# Building a nanobody against a charged helical face with a greasy centre

How do you grip a helix that is mostly charge on the outside but has an oily patch in the middle? That is the problem posed by ZapA, a bacterial cell division protein that associates with FtsZ. Glutamates, lysines and arginines ring a small cluster of aromatic and aliphatic side chains, and a binder has to fill the cluster without leaving the charges around it unanswered. The binder here is a nanobody, and residue numbers simply count along each chain as shown.

Target, ZapA: MKSIKIKIYNREYNIKTDADEEYIHSLASFLEQRLKENTSQVIDLNIPYPLLLAVFKIADDFFRTKTELEEFKKRAEDRSKQLVQILDDALKNGDSRSAAPSEVSKPARQPGDQQEELFK

Starting nanobody: QVQLVESGGGLVQAGGSLRLSCAASGYPFGFLRMGWYRQAPGKERELVAGIKILDGTTYYADSVKGRFTISRDNAKNTVYLQMNSLKPEDTAVYYCAARIVSYGRTIYWGQGTQVTVSS

The predicted pose of the binder on its target:
Amino acid sequence: MKSIKIKIYNREYNIKTDADEEYIHSLASFLEQRLKENTSQVIDLNIPYPLLLAVFKIADDFFRTKTELEEFKKRAEDRSKQLVQILDDALKNGDSRSAAPSEVSKPARQPGDQQEELFK
Amino acid sequence: QVQLVESGGGLVQAGGSLRLSCAASGYPFGFLRMGWYRQAPGKERELVAGIKILDGTTYYADSVKGRFTISRDNAKNTVYLQMNSLKPEDTAVYYCAARIVSYGRTIYWGQGTQVTVSS
Repeated sequence: MKSIKIKIYNREYNIKTDADEEYIHSLASFLEQRLKENTSQVIDLNIPYPLLLAVFKIADDFFRTKTELEEFKKRAEDRSKQLVQILDDALKNGDSRSAAPSEVSKPARQPGDQQEELFK
Repeated sequence: QVQLVESGGGLVQAGGSLRLSCAASGYPFGFLRMGWYRQAPGKERELVAGIKILDGTTYYADSVKGRFTISRDNAKNTVYLQMNSLKPEDTAVYYCAARIVSYGRTIYWGQGTQVTVSS
């Protein structure tokens, strides 16, 4: 568990979590934006800490599931494109061409493929 | 689903400039890291520049520092790569890339745009 400082409006909160710090700040920004959408006036808002933690947990559950869904959709789309390509090649191969070489733009099949952990 | 749409590539003489754009959709922008990779013929794809969308933290490959600038426009969900003082060595297909912060391990790729720098 580490303590991450976030700011919502003009108040700071310490969130104890094992989650990545960049992600926690993204969650905090998301929550602040949703608060702004539901009020026409910025005031000194003091969020009770237990409520803040509960909202963070709900948001985390949402974004964990959303990310899993996005990655599932990506895999399904990649599979569908492969199938379409195979069918297109078979239809053109009434011309006798049998396989589309995939000019493989990285056929990343598995979560945890370590191609680029990212920009850091 | 995360979608990336690139524009701005083309042919330019050495010493010239180009600006690439990449519009992102299908996921909240502030949860993304975005950047640009490039791949020259016969070479592996390499990260050129990157940006954390939430706080604007940037990364540049040594070969482009001082010449390329990455930036973002949160209102348009768009990342830009300003490429100045272009060299023939910068000739490559440039790909916009994105990753979802924390839980995401997949890199989402744009279609690529050709940049050609003539001497």

The oily cluster is Leu27, Phe30 and Phe63 of the target, with Tyr23 beside it. Around it sit Glu22, Lys66, Glu70, Glu71 and Lys74, and a loop near the target's C-terminus adds Leu118 and Phe119. Every structure and every verdict below was computed, and no experiment stands behind any of them.

## The CDR3 tip and the CDR1 aromatic

The first design was S102N. Ser102, in the binder's CDR3, rested against Tyr23 of the target. The predicted outcome of S102N was a gain in binding to the target, so Asn102 entered the parent sequence. Asn102 touched the same Tyr23, and the neighbouring binder residue Tyr103 picked up contact with Asp60. The larger, amide-bearing side chain probably suits this polar edge better than a short hydroxyl.

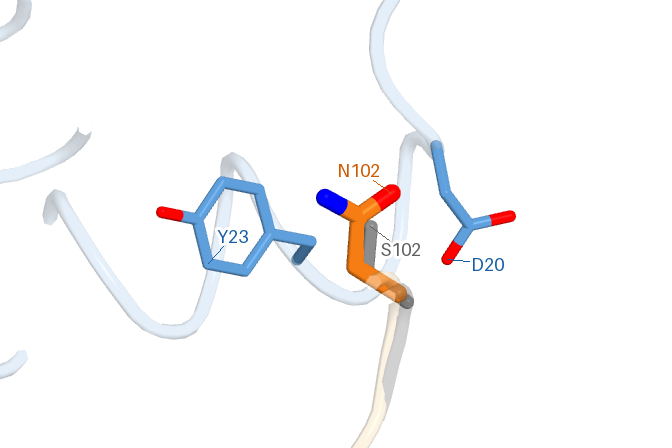
S102N beside target residues Asp20 and Tyr23, with the old side chain in gray, the new one in orange and the target's residues in blue. Each close-up shows one of several predicted models, with close polar atoms joined by dashes; some don't hold up in repeat predictions, and the text doesn't count them.

Next came F31P + Y103F + G104A. Phe31 in CDR1 sat among Tyr23, Ser26, Leu27, Phe30 and Phe63. Tyr103 lay against Tyr23, Asp60, Arg64 and Thr67, with hydrogen bonds to Asp60 and Arg64, while Gly104 made only marginal contact with Thr67 and Glu71. After these swaps, the binder was predicted to show a large loss in affinity relative to the parent sequence, which stayed unchanged. The model could not place the new complex reliably, so there are no new contacts to read. F31P removes an aromatic ring and Y103F a hydroxyl, but the design can't say which swap did the damage.

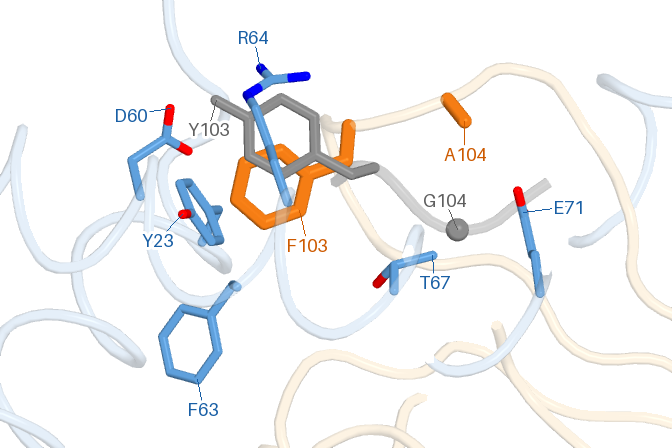
Y103F and G104A, with target residues Tyr23, Asp60, Phe63, Arg64, Thr67 and Glu71.

F31R then tested CDR1 position 31 alone, where Phe31 touched the same five target residues. Against the parent sequence, F31R likely loses on binding, and by a wide margin, so Phe31 was kept. Again the predicted complex was too uncertain to give contacts. The likely reason is that a charged side chain is a poor replacement for an aromatic ring beside Leu27, Phe30 and Phe63.

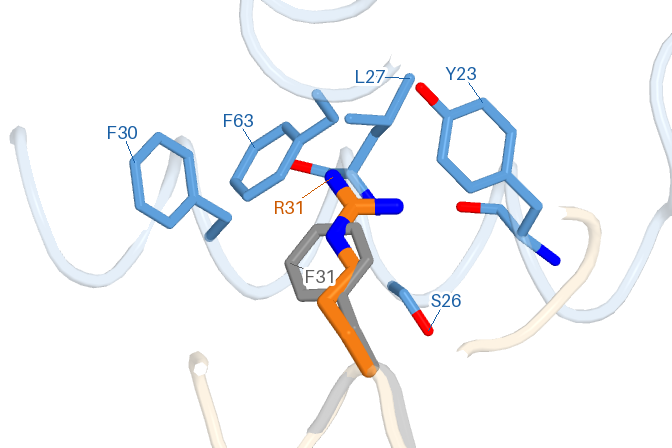
F31R, with the variant laid onto the earlier design's pose, near target residues Tyr23, Ser26, Leu27, Phe30 and Phe63.

N102T returned to CDR3, where Asn102 was in contact with the target's Tyr23. After N102T, the binder was expected to hold on to the target more loosely than the parent sequence did, so Asn102 stayed. Thr102 still met Tyr23, and the binder's Thr106 gained a hydrogen bond to Glu71, but Arg33 lost its packing against Glu22 and Ile107 its contact with Glu116. Serine and threonine both carry a hydroxyl and both came out behind asparagine, which suggests the amide is what helps.

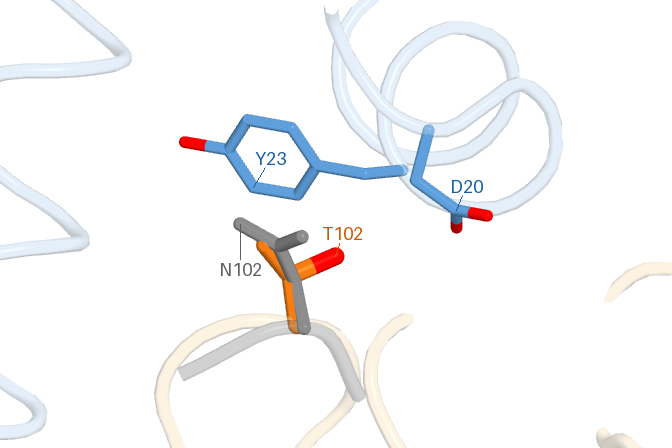
N102T, with the old binder laid onto the new pose, near target residues Asp20 and Tyr23.

F31Y made a much smaller change in CDR1: it kept the ring of Phe31, with its Tyr23, Ser26, Leu27, Phe30 and Phe63 contacts, and added one hydroxyl. The predicted outcome of F31Y was a large loss of binding to the target, and the parent sequence was not updated. No trustworthy placement came back. My inference is that the extra polar group is unwelcome in such an oily setting.

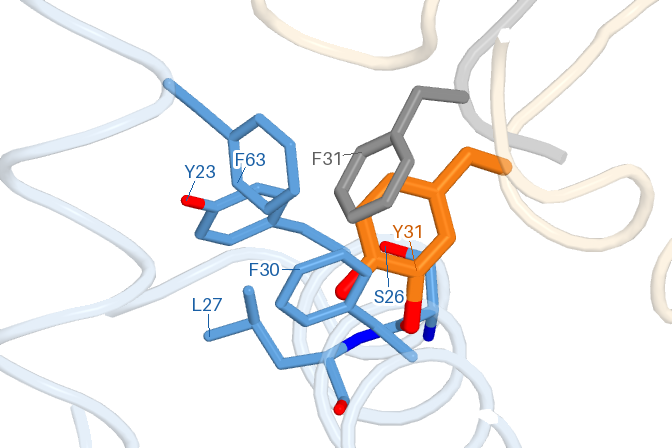
F31Y, with target residues Tyr23, Ser26, Leu27, Phe30 and Phe63.

## The CDR2 floor and the CDR1 rim

G50M put a long, flexible side chain into CDR2, where Gly50 had just grazed Phe119 of the target. After G50M, the binder was predicted to show parity in affinity with the parent sequence, and Gly50 was retained. Met50 did settle against both Leu118 and Phe119. Those extra hydrophobic contacts brought no predicted benefit, and the contacts don't show why.

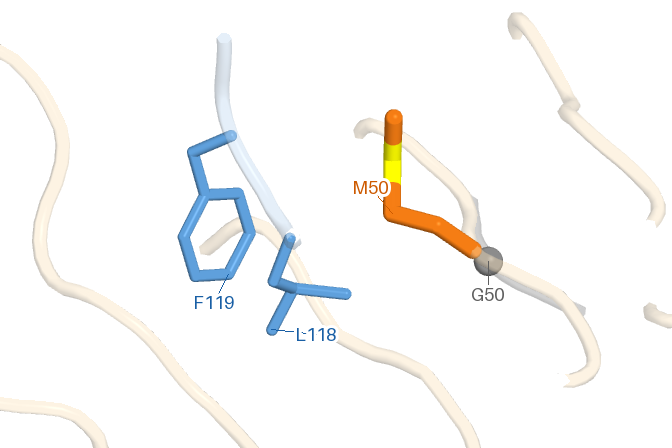
G50M, with target residues Leu118 and Phe119.

Y27W enlarged a CDR1 aromatic. Tyr27 lay against Lys66 and Glu70 and hydrogen-bonded to Thr67. Against the parent sequence, Y27W likely loses on binding, so Tyr27 remained. Trp27 kept Lys66 and reached Phe63, but gave up Glu70 and the Thr67 hydrogen bond. Elsewhere Pro28 met Phe30, and Tyr103 gained hydrogen bonds to Tyr23 and to the backbone of Asp60. Meanwhile Val2 lost its backbone hydrogen bond to Glu70, and Arg33 lost both its packing on Glu22 and its hydrogen bond to the backbone of Leu118. The bulk of tryptophan may have shifted the loop enough to cost those contacts.

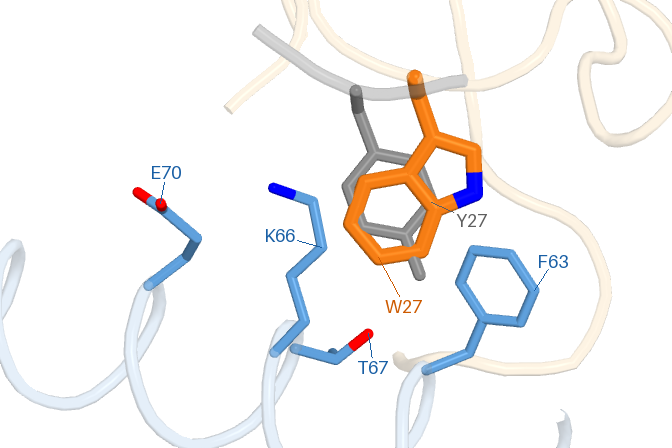
Y27W, with target residues Phe63, Lys66, Thr67 and Glu70.

G30K + Y59N + A97L touched three loops. Gly30 in CDR1 gave a backbone hydrogen bond to Ser26, Tyr59 in CDR2 lay against Phe119, and Ala97 in CDR3 was at the fringe of Leu118. After these swaps, the binder was expected to hold on to the target far more loosely than the parent sequence did, and none was carried forward. The model gave no dependable interface. Y59N does replace an aromatic partner of Phe119 with a small polar group, but the three swaps can't be separated.

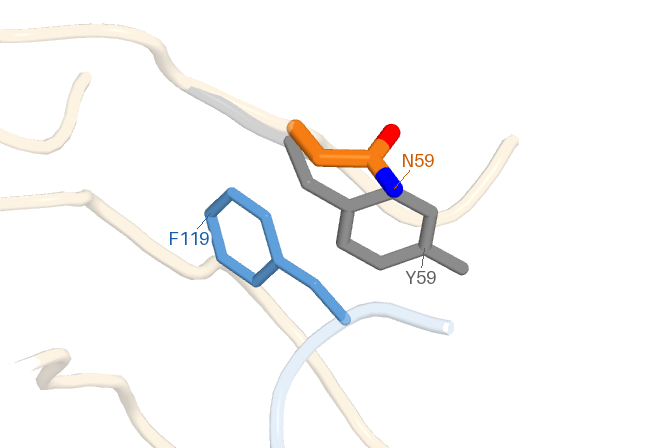
Y59N, with the variant laid onto the earlier design's pose, near target residue Phe119.

G104R offered a positive charge to an acidic neighbour. Gly104 in CDR3 had only slight contact with Thr67 and Glu71. The predicted outcome of G104R was a loss of binding to the target, leaving Gly104 in place. Arg104 did form a salt bridge with Glu71, but it also came close to the like-charged Arg75. Tyr103 lost its packing on Asp60, and Arg105 and Thr106 lost their backbone hydrogen bonds to Glu71. The new salt bridge probably didn't repay what it displaced.

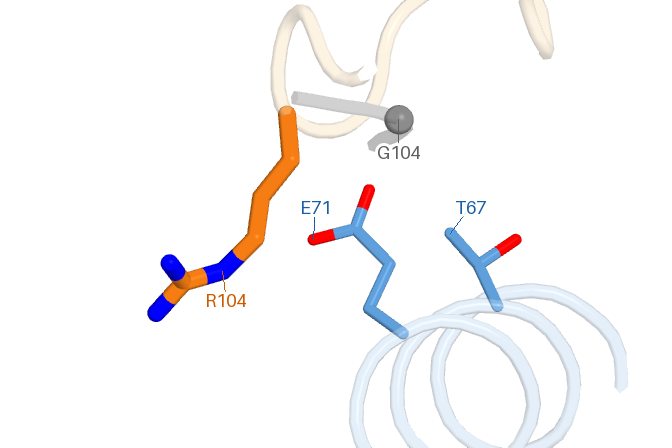
G104R, with target residues Thr67 and Glu71.

L54I was a swap between two aliphatics of equal size in CDR2, where Leu54 covered His25 and Ser26. After L54I, the binder was predicted to show a gain in affinity over the parent sequence, so Ile54 joined Asn102 in the new parent. Ile54 touched the same two residues. Thr106 gained a hydrogen bond to Glu71, while Gln1 lost its backbone hydrogen bond to Glu70. The different branching may simply fit better, though the contacts alone don't prove it.

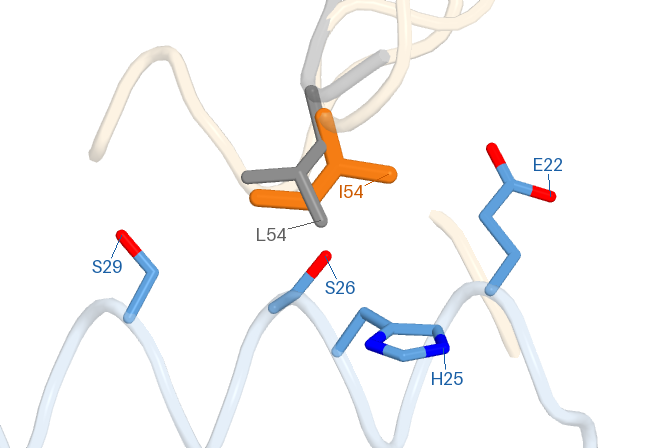
L54I, with target residues Glu22, His25, Ser26 and Ser29.

## The acidic ridge and the Glu22 anchor

I100H worked on CDR3, where Ile100 rested on Thr67 and Glu70. Against the parent sequence, I100H likely loses on binding, so Ile100 stayed. His100 kept both contacts and added a hydrogen bond to Glu70, and Arg99 now reached Leu118. In exchange, Gln1 lost a hydrogen bond to Glu77, and Val2 lost its packing and backbone hydrogen bond at Glu70. The new polar contact apparently didn't make up for those framework losses.

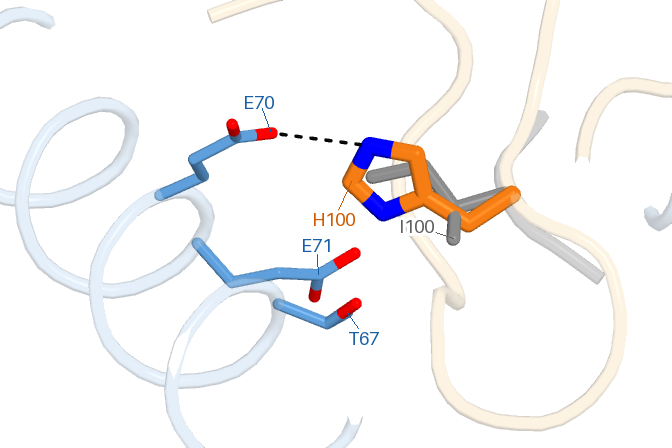
I100H, with target residues Thr67, Glu70 and Glu71.

R33L removed a charge from CDR1. Arg33 formed a salt bridge with Glu22, lay against Glu22 and Phe119, and hydrogen-bonded to the backbone of Leu118. After R33L, the binder was expected to hold on to the target far more loosely than the parent sequence did, and Arg33 was kept. No reliable complex emerged. Leucine can't pair with Glu22's charge, which is the most likely cause.

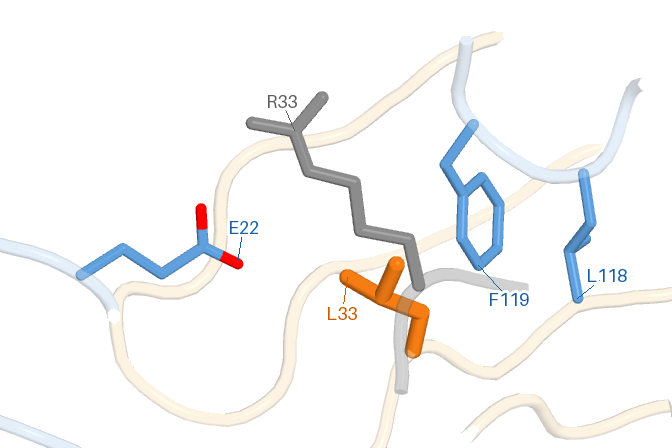
R33L, with target residues Glu22, Leu118 and Phe119.

I51R placed a charge in CDR2, where Ile51 was only on the margin of Phe119. The predicted outcome of I51R was no real change in binding to the target, and Ile51 stayed in the parent. Arg51 found no lasting partner on the target, while the binder's Thr57 moved into contact with Phe119. A position with so little contact probably has little to lose.

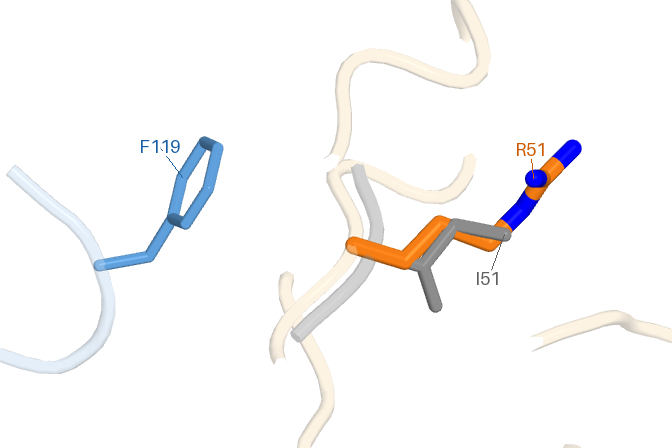
I51R, with target residue Phe119.

Y108F removed a hydroxyl from CDR3. Tyr108 lay along Glu70 and Lys74 and hydrogen-bonded to Glu71. After Y108F, the binder was predicted to show parity in affinity with the parent sequence, which kept Tyr108. Phe108 held on to Glu70 and Lys74 without the hydrogen bond. Gln1 gained a backbone hydrogen bond to Glu70 and Thr106 new packing on Glu71, while Val2 lost its packing on Glu70. The ring seems to matter more here than the hydroxyl.

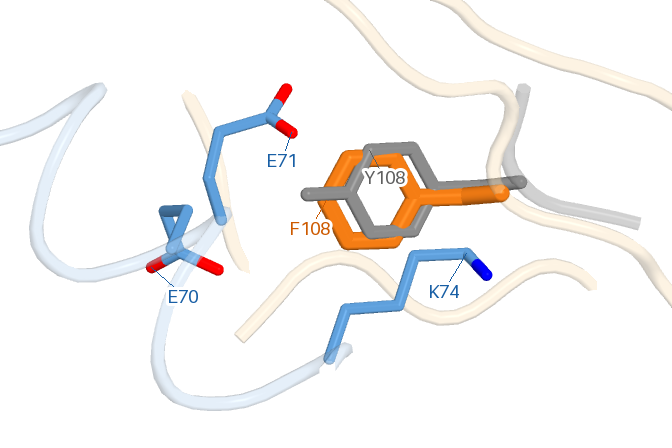
Y108F, with target residues Glu70, Glu71 and Lys74.

I100Y tried an aromatic at the CDR3 position where Ile100 contacted Thr67 and Glu70. Against the parent sequence, I100Y likely loses on binding, and Ile100 was retained. Tyr100 hydrogen-bonded to Glu70 and lay against it, but let go of Thr67. Pro28 gained Phe30 and Arg99 gained Leu118, yet Gln1 and Val2 lost the same contacts as in I100H. Both ring-bearing replacements thus seem to unsettle the framework edge.

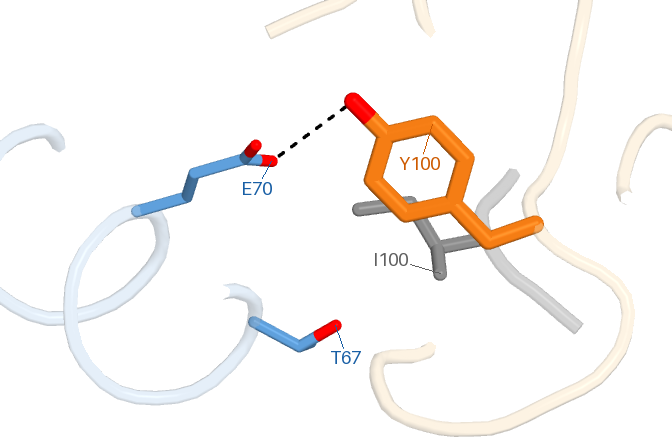
I100Y, with target residues Thr67 and Glu70.

## Swaps spread across the loops

I54L + Y59F + G104I combined two CDR2 positions with one in CDR3. Ile54 covered His25 and Ser26, Tyr59 met Phe119, and Gly104 was peripheral to Thr67 and Glu71. After these swaps, the binder was expected to hold on to the target far more loosely than the parent sequence did, so all three were dropped. Leu54 kept only His25, Phe59 kept Phe119, and Ile104 gained firm contact with Thr67 and Glu71. Gln1, Asn102 and Thr106 also gained contacts, with Glu70, Thr67 and Glu71 respectively. Against that, Val2 lost Glu70, Arg33 lost its packing on Glu22, and Ile100 lost Thr67. The contacts don't say which swap was chiefly to blame.

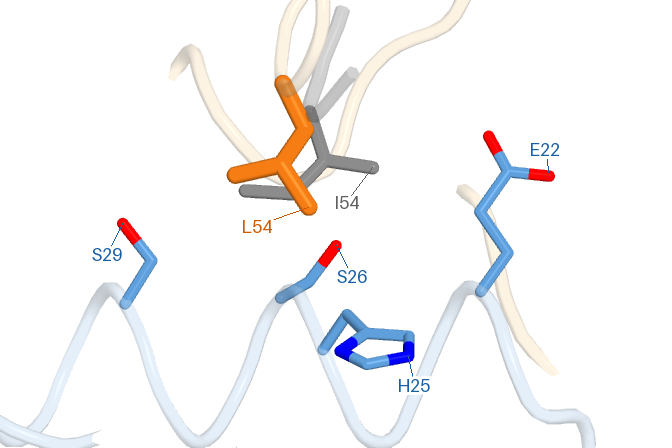
I54L, with target residues Glu22, His25, Ser26 and Ser29.

Y27F + I53V + V101I was another triple. Tyr27 in CDR1 lay against Lys66 and hydrogen-bonded to Thr67, Ile53 in CDR2 had no lasting target contact, and Val101 in CDR3 touched Glu22 and Tyr23. The predicted outcome of Y27F + I53V + V101I was a gain in binding to the target, and all three entered the parent sequence. Phe27 gave up the hydrogen bond but covered Phe63 as well as Lys66. Val53 still touched nothing steadily, and Ile101 kept Glu22 and Tyr23. More hydrophobic surface may have helped, but the three can't be credited separately.

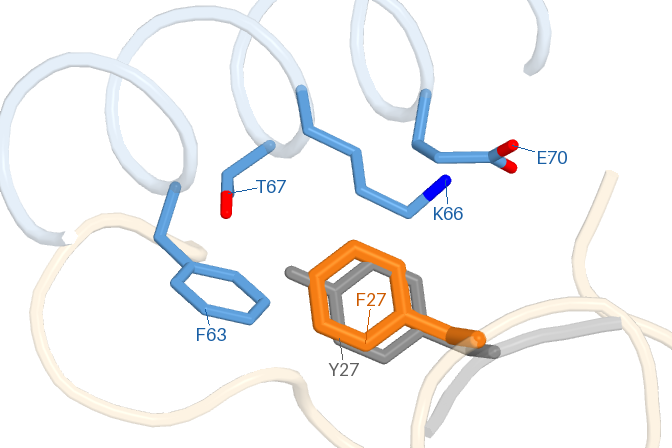
Y27F, with target residues Phe63, Lys66, Thr67 and Glu70.

F31Y was then run on this updated parent, with Phe31 still among Tyr23, Ser26, Leu27, Phe30 and Phe63. After F31Y, the binder was predicted to show a large loss in affinity relative to the parent sequence, and Phe31 stayed. As before, the complex could not be placed with confidence. The same result on two backgrounds strengthens the inference that a hydroxyl is poorly tolerated here.

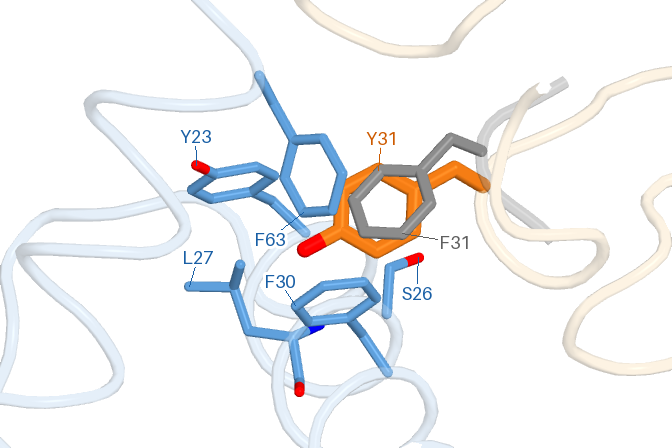
F31Y, with target residues Tyr23, Ser26, Leu27, Phe30 and Phe63.

The overall best was therefore the parent carrying S102N, L54I, Y27F, I53V and V101I, predicted to bind far better than the starting nanobody.

Best design: QVQLVESGGGLVQAGGSLRLSCAASGFPFGFLRMGWYRQAPGKERELVAGIKVIDGTTYYADSVKGRFTISRDNAKNTVYLQMNSLKPEDTAVYYCAARIINYGRTIYWGQGTQVTVSS

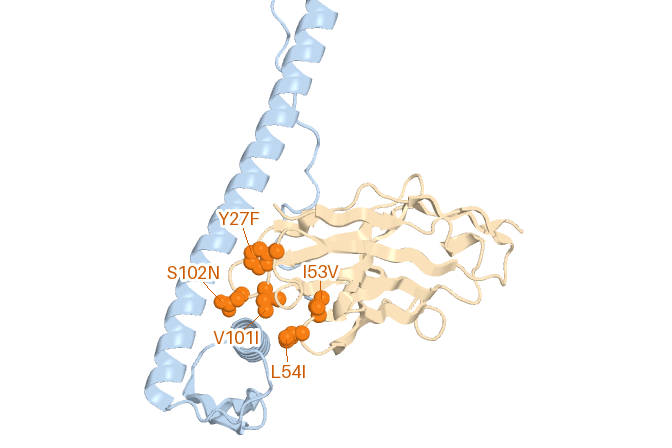
The whole final complex, with the target in pale blue, the binder in pale orange and the side chains that differ from the start shown as orange spheres.

## What this target wants from a binder

The predictions favor a plain phenylalanine at binder position 31, set into the target's Tyr23, Leu27, Phe30 and Phe63. Arginine and tyrosine both cost a great deal there, and proline appeared only in a failed triple. They also favor arginine at 33 to answer Glu22, since leucine was heavily penalized.

Around those two anchors, fit counts. Position 54 favors isoleucine over leucine against His25 and Ser26, and position 100 favors isoleucine over histidine or tyrosine, even though both of those gained a hydrogen bond to Glu70. Position 102 favors asparagine over serine or threonine beside Tyr23. At 27, tryptophan looked too much, while phenylalanine did well in company with I53V and V101I, so its own share is unknown.

Glycine at 104 is the cautious choice: arginine lost despite its salt bridge with Glu71, and alanine and isoleucine appeared only in losing combinations. Tyr59 and Tyr103 contact the target well, but their replacements were never tested alone. Positions 50, 51 and 108 tolerated the single swaps tried. What the predictions warn against is polarity in the oily centre, loss of the charge facing Glu22, and any new contact at the rim that costs the existing ones.